# A nanobody against a four-helix bundle protein from Acidobacteriota

The target is a four-helix bundle protein from Acidobacteriota, and the sequence used here may be one domain of it. The nanobody's site spans two helical stretches and their adjoining loops, where acidic side chains lie among hydrophobic ones and a few lysines.

Target sequence: MAGKDMQDFRNLQVWQKAHELVLVVYDLTQDFPKEELFGLRHSLRRTCVDIPAYIAEGSGKASDSEFSRCIGSALGLANRLEYFVLLAFDLKLLSEPSNTKLSQSIVELKKRLNAFNRSLRT

Starting nanobody: EVQLVESGGGLVQPGGSLTLSCAASGFTFSKYGMAWYRQAPGKKRELVAYITRSGLTYYMKSVKGRFTISRDNAKNSVYLQMNSLRAEDTAVYYCAAFRSSSPTIYWGQGTLVTVSS

Co-folded model of the target and the binder:
């Protein structure tokens, strides 16, 4: 394959869901205590922004194989984010409804990432 | 003193609609997330819908598309519009308030919703 059609990542549903998750993470971490600015709040925000960033990067790659590797990186970050949410909840830094929404959003995003990755391999 | 007062519960036929209201006082309403929980007889209380302080909304799977949560910061109130009601929606519905980064939850006294033909 000489190359793939360039696709605007904004049209990818998996990117749209990842971007929405970033907005949720920022909204739900805005009231974290100051001692967490460079601790867990930073980890949550840094990790979540790279998920749609990897999807966008991958959409610009020359092949579906290279795109798939970027999607794999996004999936790894989604798993890391899930751990940080668990930790934030166990440390009493997230309310129960916030933990529920973040956890459900991450699980849904992982399902979409896996499905998208399978489509790249076929 | 934090107070959350629910209203709007009642008896409704399957397929019907109800609007629940919750009036809040005793805290800075605009800095709190608001939620509706429900508890059916013999069941644990479960989160139904949540609206963040900035207005982002979240719904449990079984009510998504049928229920709508909204808030009016000028009236210190949160609402739950319940459409296409089913028998399994029968429960006591509770208003709750909390900060997104705190485990503390303030609860209302509940309002009963019965869906029966």
């Amino acid at each position: 394959m000489a190359g793939k059609d360039m696709q605007d990542f904004r049209n990818l549903q998996v990117w749209q869901k990842a971007h929405e998750l970033v907005l949720v993470v920022y909204d739900l971490t805005q009231d974290f205590p100051k001692e967490e600015l460079f601790g867990l709040r930073h980890s949550l925000r840094r990790t979540c922004v790279d998920i749609p960033a990897y999807i966008a990067e991958g959409s610009g790659k020359a092949s579906d194989s290279e795109f798939s590797r970027c999607i794999g990186s996004a999936l790894g970050l989604a798993n890391r984010l899930e751990y940080f949410v668990l930790l934030a909840f166990d440390l009493k830094l997230l309310s129960e409804p916030s933990n529920t929404k973040l956890s459900q959003s991450i699980v849904e995003l992982k399902k979409r990432l896996n499905a998208f990755n399978r489509s790249l391999r076929t | 003193e934090v107070q959350l007062v629910e209203s709007g519960g009642g008896l409704v036929q399957p397929g019907g609609s109800l609007t629940l209201s919750c009036a809040a006082s005793g805290f800075t309403f605009s800095k709190y997330g608001m939620a509706w929980y429900r508890q059916a007889p013999g069941k644990k209380r479960e989160l139904v819908a949540y609206i963040t302080r900035s207005g982002l909304t979240y719904y449990m799977k079984s009510v998504k598309g049928r229920f709508t949560i909204s808030r009016d910061n000028a009236k210190n109130s949160v609402y739950l519009q319940m459409n296409s009601l089913r028998a399994e929606d029968t429960a006591v519905y509770y208003c709750a308030a909390f900060r997104s980064s705190s485990p503390t939850i303030y609860w209302g006294q509940g309002t009963l919703v019965t869906v029966s033909s």

Numbering runs sequentially along each chain rather than following an antibody scheme. At the start, the binder's CDR2 meets target Val24, Asp27, Gln30 and Asp31 on one side of the site, and Pro97, Ser98 and Lys101 on the other. CDR3 lies over the loops around target Asp31 and Ser95, while the framework reaches target Glu96, Pro97 and Thr100.

Every structure and binding effect described here is computed, not measured. Each variant is made from the best design so far, the incumbent, and compared with it.

## 1. Ile105Glu

Binder Ile105, in CDR3, has no steady contact with the target. Introduced into the starting design, Ile105Glu produces a predicted gain in binding, and the variant becomes the incumbent.

The glutamate finds no steady partner either. Elsewhere, binder Arg53 stops resting on target Gln30, and the backbone of binder Ser100 loses a hydrogen bond to target Ser98. These contacts do not explain the gain.

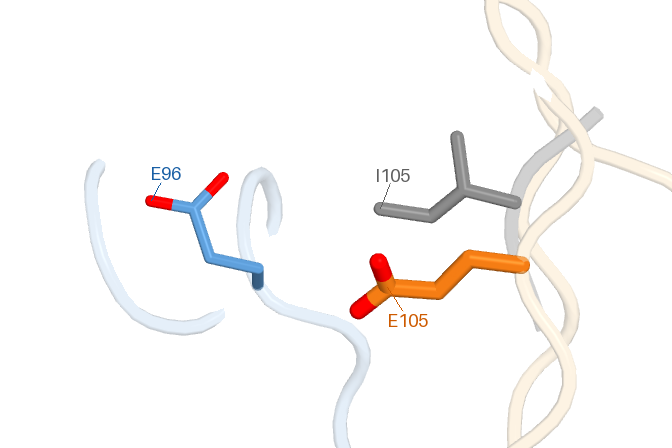
Ile105Glu near target Glu96, with the old side chain in gray, the new one in orange and the target in blue. Here and below, any dashes link polar atoms that lie close in one sampled model; the text counts only contacts that most of the models share.

## 2. Tyr58Ile

In the incumbent, CDR2 residue Tyr58 lies against target Lys101. Carrying Tyr58Ile, the binder forms a modelled interaction that roughly matches the incumbent's, so tyrosine stays.

Isoleucine keeps the contact with target Lys101 and also touches Thr100. I infer that a hydrophobic side chain can cover this patch without a ring or a hydroxyl.

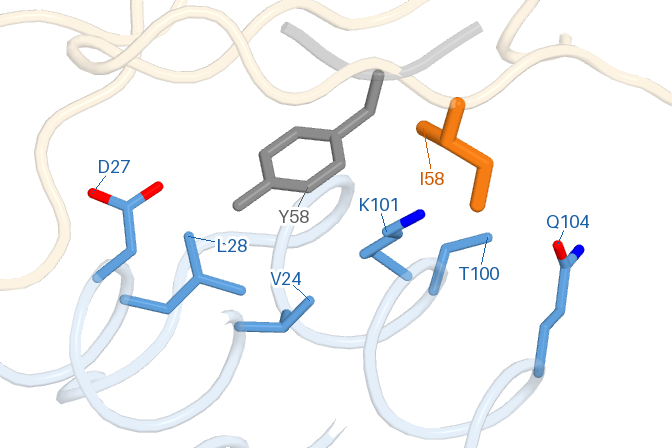
Tyr58Ile with nearby target residues, including Thr100, Lys101 and Gln104.

## 3. Pro103Gln

Binder Pro103, in CDR3, has no persistent target contact at this stage. It would seem that Pro103Gln leaves predicted affinity higher, and the change is carried forward.

Glutamine lies against target Lys92 and hydrogen-bonds to the backbone of Leu91 and Lys92. The backbone of binder Ser100 also gains a bond to target Asp31. A flexible side chain ending in an amide suits exposed main chain, which probably accounts for the gain, although freeing the loop from proline may contribute.

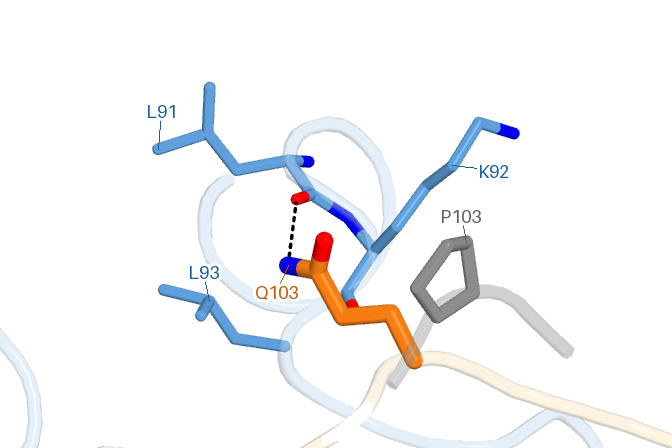
Pro103Gln beside target Leu91, Lys92 and Leu93, with the old binder laid onto the new pose.

## 4. Ser54Tyr

Binder Ser54, in CDR2, hydrogen-bonds to target Asp27. With Ser54Tyr, the direction of predicted binding is steeply downward, and the incumbent stands.

Tyrosine reaches over to target Gln30 and Asp31 and hydrogen-bonds to the latter. The bond to Asp27 disappears, as does the one from binder Ser100's backbone to Asp31. The new contacts are apparently a poor exchange for a hydroxyl held close to Asp27.

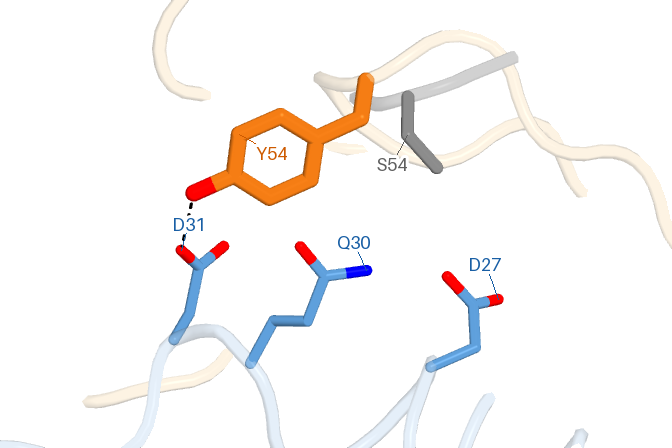
Ser54Tyr with target Asp27, Gln30 and Asp31.

## 5. Leu56Ile

Binder Leu56, also in CDR2, rests against target Asp27. What Leu56Ile does to this binder is raise its computed affinity, making the variant the new incumbent.

Isoleucine touches target Val24 as well as Asp27, and its neighbours gain too. Binder Thr52 meets target Leu28, binder Tyr58 meets target Thr100, and the backbone of binder Thr57 hydrogen-bonds to target Lys101. Binder Ser100 gives up contacts with target Asp31 and Leu93. My reading is that added hydrophobic contact seats CDR2 well enough to outweigh that loss.

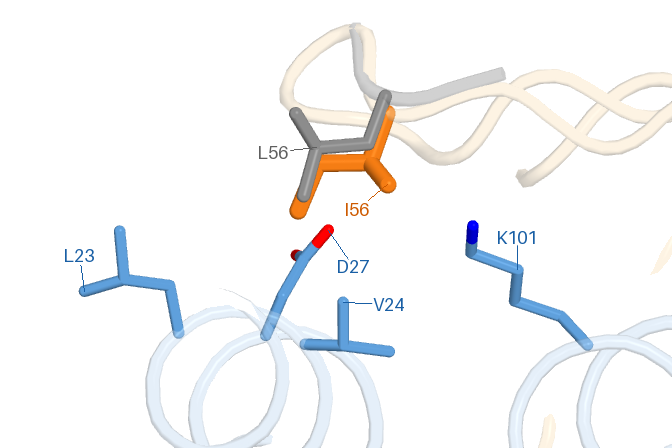
Leu56Ile with target Leu23, Val24, Asp27 and Lys101, the old binder superimposed on the new pose.

## 6. Ser54Asp

Ser54Asp replaces the binder hydroxyl that bonds to target Asp27 with a carboxylate. Introduced into the incumbent, it produces a large loss in predicted binding and is dropped.

The aspartate bonds to target Gln30 instead. Binder Thr52 loses target Asp27 and Leu28, and binder Tyr50 loses its bond to target Ser98, although binder Tyr58 picks up target Val24 and Asp27. Binder Glu105 also ends up near the like charge of target Glu96. Repulsion from Asp27 plausibly drives this broad rearrangement.

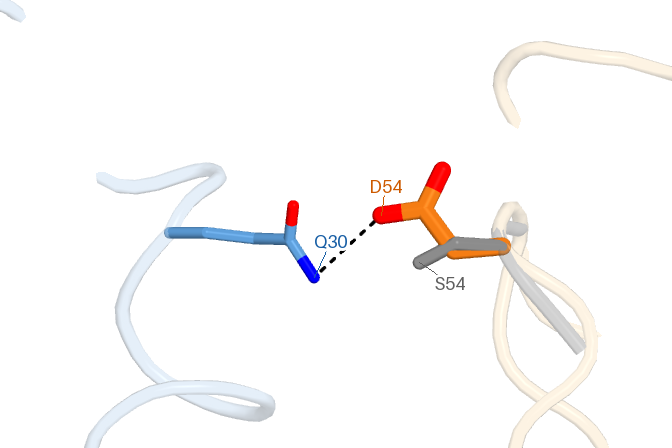
Ser54Asp beside target Gln30, with the old binder laid onto the new pose.

## 7. Thr57Asp

Binder Thr57, in CDR2, bonds to target Lys101 through its backbone. Carrying Thr57Asp, the binder forms an interaction predicted to be far weaker than the incumbent's, so threonine remains.

One might expect a salt bridge to the lysine, but the aspartate makes no steady contact at all, and binder Ile56 comes away from target Val24. Since the lost bond belongs to the main chain, I suspect the change disturbs how this stretch of CDR2 lies against the target.

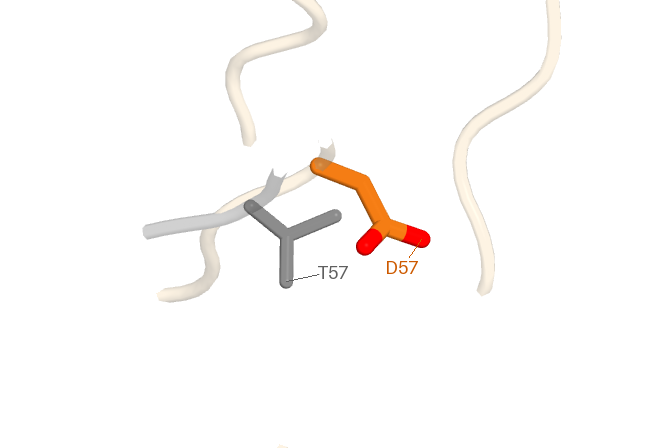
Thr57Asp, with no target residue close enough to be drawn.

## 8. Tyr50Val

Binder Tyr50, in CDR2, sits against target Pro97 and hydrogen-bonds to Ser98. Tyr50Val appears to leave computed affinity much lower, and it is not kept.

Valine still touches target Pro97 but has no hydroxyl for Ser98. Binder Tyr37, Thr52 and Thr57 lose contacts with target Glu96, Leu28 and Lys101, respectively, and new contacts from binder Tyr58 and Ser100 do not compensate. Tyrosine's bulk and polar tip probably help position the surrounding interface.

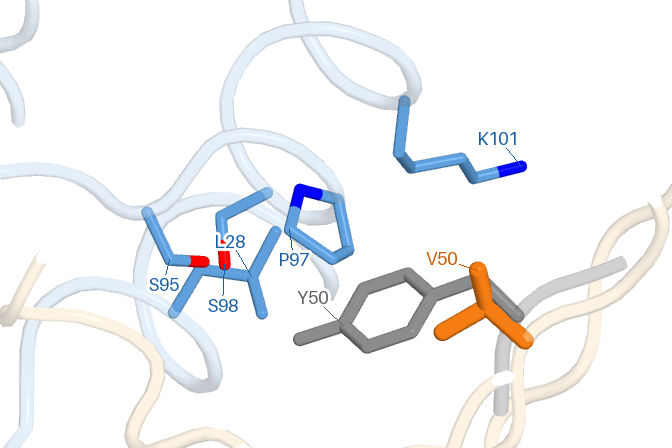
Tyr50Val among target Leu28, Ser95, Pro97, Ser98 and Lys101.

## 9. Arg53His

Binder Arg53, in CDR2, lies along target Gln30 and forms a salt bridge with Asp31. For Arg53His, predicted binding moves downward, and the incumbent is unchanged.

Histidine only grazes those two residues. Binder Thr52, Ile56 and Thr57 each lose a contact, while CDR3 gains some hydrogen bonds. Shorter and mostly neutral, histidine is presumably unable to replace the charge pairing with Asp31.

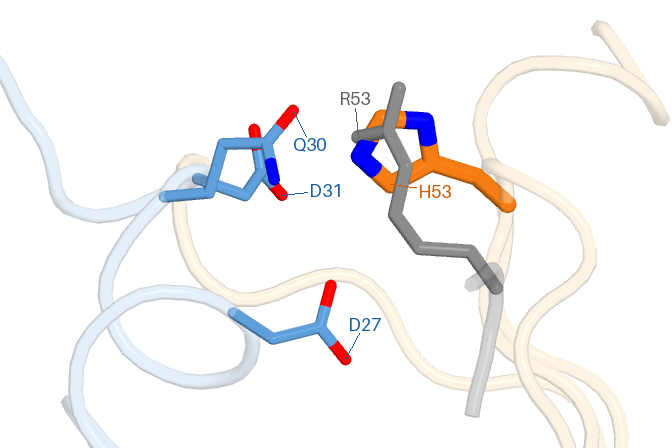
Arg53His with target Asp27, Gln30 and Asp31.

## 10. Tyr50Arg

Tyr50Arg puts a long, charged side chain in place of the binder ring that meets target Pro97 and Ser98. Its effect is to lower predicted affinity sharply, and tyrosine is retained.

The variant cannot be placed on the target with confidence, so there are no new contacts to interpret. Taken with the valine result, this suggests that the position depends on tyrosine's particular shape and hydroxyl.

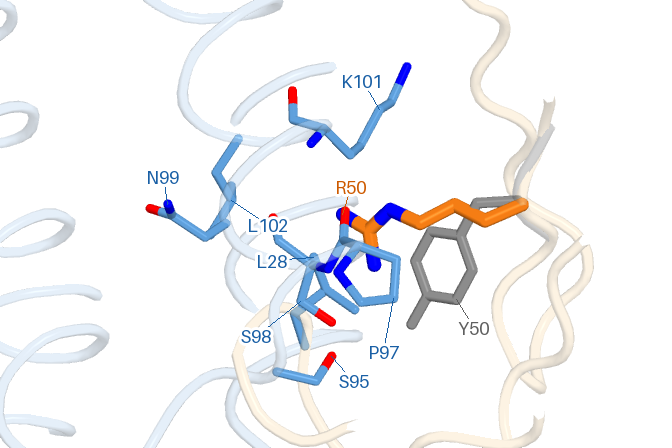
Tyr50Arg laid onto the earlier design's pose, with target residues including Leu28, Pro97, Ser98 and Lys101.

## 11. Gln103Pro

Binder Gln103 now touches target Lys92 and bonds to its backbone. Introduced into the incumbent, the reversion Gln103Pro produces a loss in modelled binding, so glutamine stays.

Proline merely brushes Lys92 and cannot donate a hydrogen bond. The exchange has now been made in both directions, and both results support the idea that glutamine's reach to this target loop is useful.

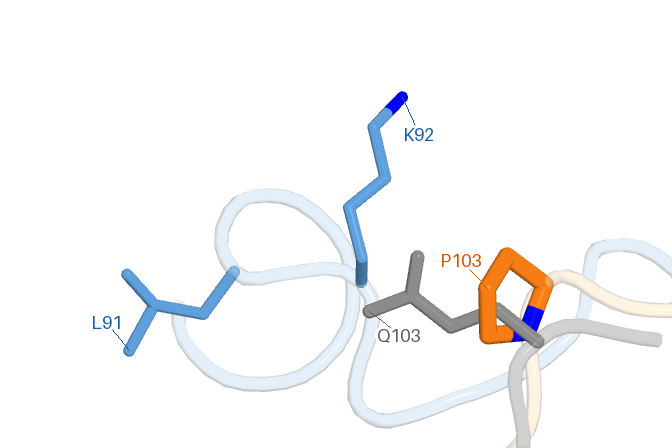
Gln103Pro beside target Leu91 and Lys92.

## 12. Arg53Asn

Arg53Asn puts a short amide where the binder's arginine meets target Gln30 and Asp31. Carrying it, the binder forms a weaker predicted interaction than the incumbent does, and the change is set aside.

Asparagine holds no steady contact. Binder Arg99 also loses its salt bridge to target Asp31, and binder Thr52 and Thr57 let go of target Leu28 and Lys101. As with histidine, removing the long cation seems to loosen the neighbouring contacts.

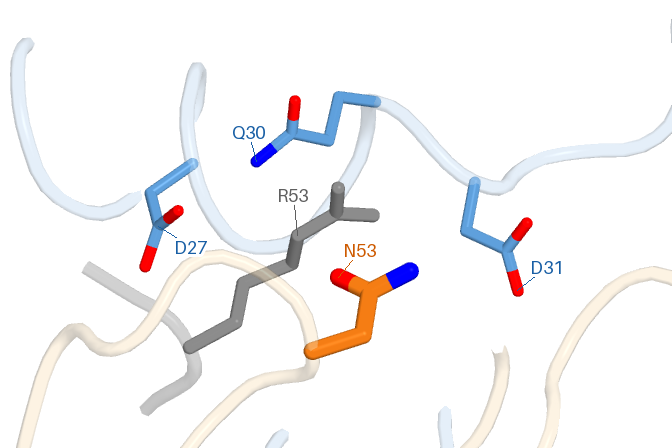
Arg53Asn with target Asp27, Gln30 and Asp31.

## 13. Phe98Val

Binder Phe98, in CDR3, covers target Ser95 and Pro97. It would seem that Phe98Val leaves expected affinity lower, so phenylalanine is kept.

Valine reaches only Pro97. Binder Ser100 gains contacts with target Leu28, Ser95 and Ser98, but binder Tyr37 no longer leans on target Glu96, and binder Gln103 loses its bond to target Lys92. The ring likely fills a space that valine cannot.

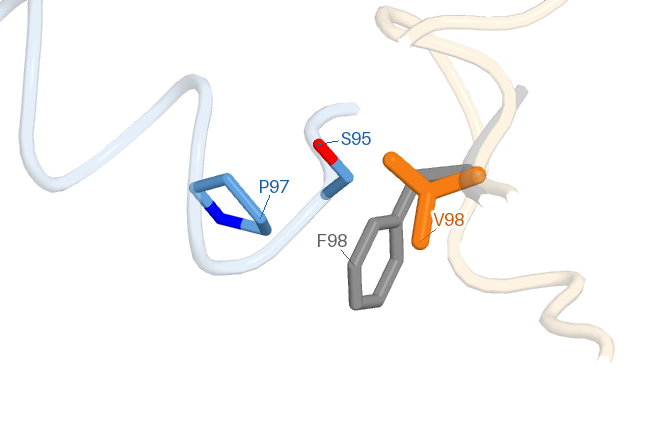
Phe98Val against target Ser95 and Pro97.

## 14. Ser100Met

In the incumbent, CDR3 residue Ser100 lightly skirts target Leu28, Asp31 and the loop from Lys92 to Ser95. With Ser100Met, computed binding heads far downward, and serine stays.

Methionine presses against that whole loop segment. Meanwhile, binder Arg53 leaves target Gln30, binder Arg99 loses its salt bridge to target Asp31, and binder Gln103 loses its bond to target Lys92. The extra bulk probably props the binder away from these polar partners.

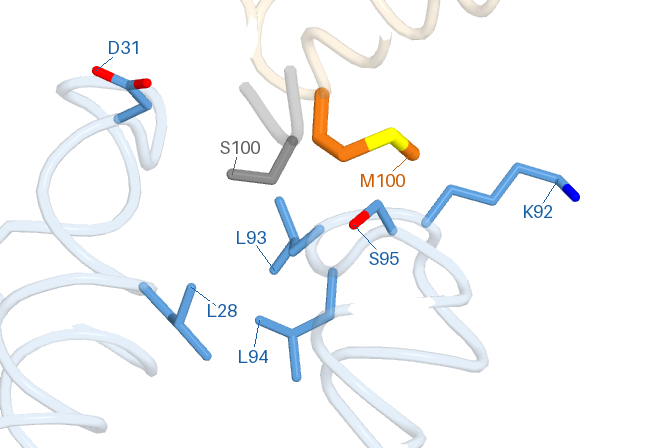
Ser100Met with target Leu28, Asp31 and Lys92 through Ser95.

## 15. Ser54Arg

Ser54Arg places a positive charge at the binder position that hydrogen-bonds to target Asp27. The change lowers this binder's predicted affinity and is not carried forward.

Arginine lies against Asp27 without forming a salt bridge or hydrogen bond. Its charge may explain why it costs less than tyrosine or aspartate, but all three replacements lose serine's bond, which points to a need for a small, well-placed donor.

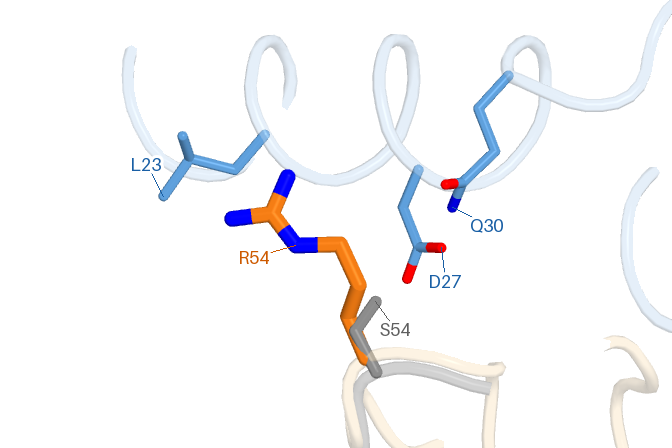
Ser54Arg with target Leu23, Asp27 and Gln30.

## 16. Ser100Thr

Ser100Thr adds a methyl group to the binder serine that sits loosely among target Leu28, Asp31 and Lys92 through Ser95. Introduced into the incumbent, it produces a predicted loss in binding and is discarded.

Threonine contacts target Leu93, and binder Gln103 again loses its bond to target Lys92. The penalty is smaller than methionine's, consistent with a tight space in which more bulk costs more.

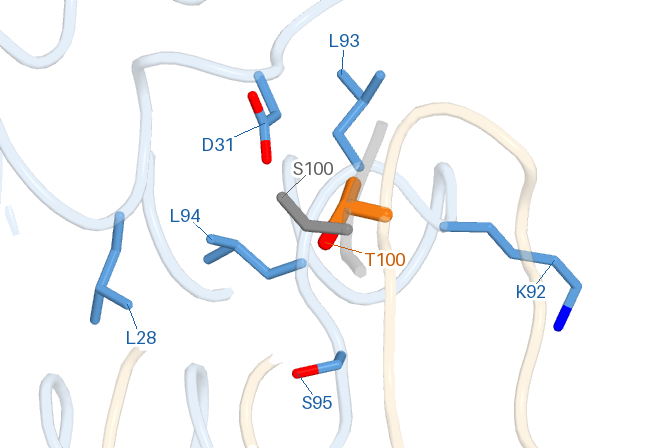
Ser100Thr with target Leu28, Asp31 and Lys92 through Ser95.

## 17. Ile56Phe

Binder Ile56 rests on target Val24 and Asp27. Carrying Ile56Phe, the binder forms a stronger modelled interaction than the incumbent does, and the variant takes its place.

The ring keeps target Val24 and extends along the helix to Leu23 and Glu20. It leaves Asp27, against which binder Ser54 now settles, adding a backbone hydrogen bond. From leucine to isoleucine to phenylalanine, the gains seem to follow increasing coverage of the helix's nonpolar surface.

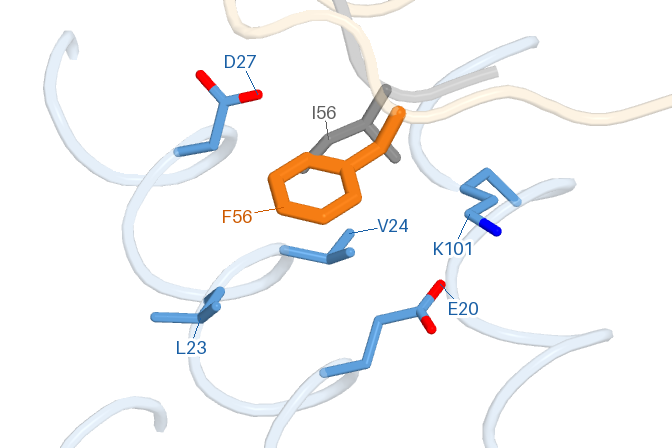
Ile56Phe with target Glu20, Leu23, Val24, Asp27 and Lys101.

## 18. Arg53Lys

Binder Arg53 still touches target Gln30 and pairs with Asp31. Arg53Lys appears to leave predicted affinity about where it was, so the incumbent keeps arginine.

Lysine preserves both contacts, adds a salt bridge to target Asp27, and hydrogen-bonds to Gln30 and the Asp27 backbone. These additions bring no clear benefit. Set beside histidine and asparagine, the result suggests that what matters is a positive charge on a long side chain.

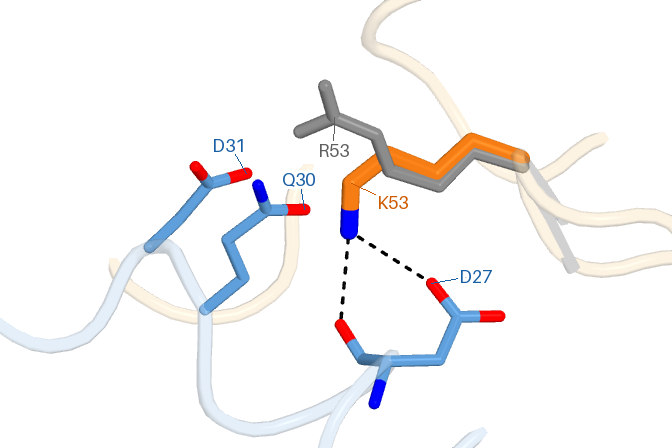
Arg53Lys with target Asp27, Gln30 and Asp31.

## The final design and what the target wants

The best design carries Leu56Phe + Pro103Gln + Ile105Glu. It is predicted to bind far better than the starting nanobody, and its interface is modelled with confidence.

Final sequence: EVQLVESGGGLVQPGGSLTLSCAASGFTFSKYGMAWYRQAPGKKRELVAYITRSGFTYYMKSVKGRFTISRDNAKNSVYLQMNSLRAEDTAVYYCAAFRSSSQTEYWGQGTLVTVSS

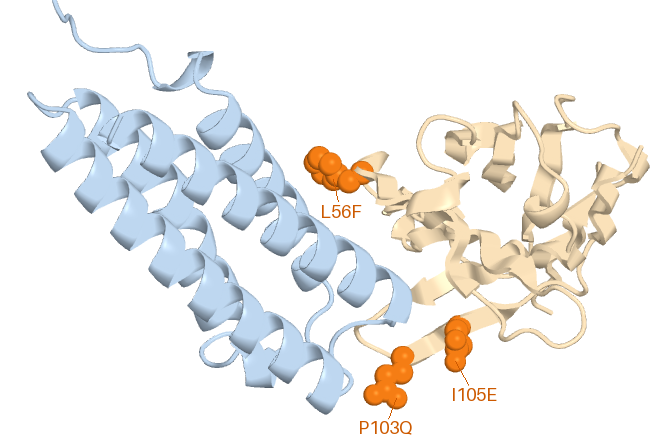
The whole final complex, with the target in pale blue, the binder in pale orange and the side chains that differ from the start as orange spheres.

The predictions favor a binder whose CDR2 carries much of the interface. Target Asp27 is served by small hydroxyl residues, binder Ser54 and the unvaried Thr52, and target Asp31 by arginine or lysine at binder position 53. The patch around target Leu23 and Val24 suits a large hydrophobic residue at position 56, phenylalanine being the best tried. Across the site, the models prefer binder Tyr50 against target Pro97 and Ser98, and binder Thr57 with its backbone bonded to target Lys101. Binder position 58 accepts tyrosine or isoleucine.

In CDR3, they favor phenylalanine at 98, a small serine at 100 and glutamine at 103 reaching target Lys92. Glutamate at 105 is also preferred, for reasons the contacts do not reveal.

The predictions argue against acidic residues at binder positions 54 and 57, added bulk at 54 or 100, shorter neutral residues at 53, and removing the rings at 50 and 98. On this surface, a new contact is generally expected to be a poor trade if it displaces the binder's bonds to target Asp27, Asp31 or Ser98 from CDR2.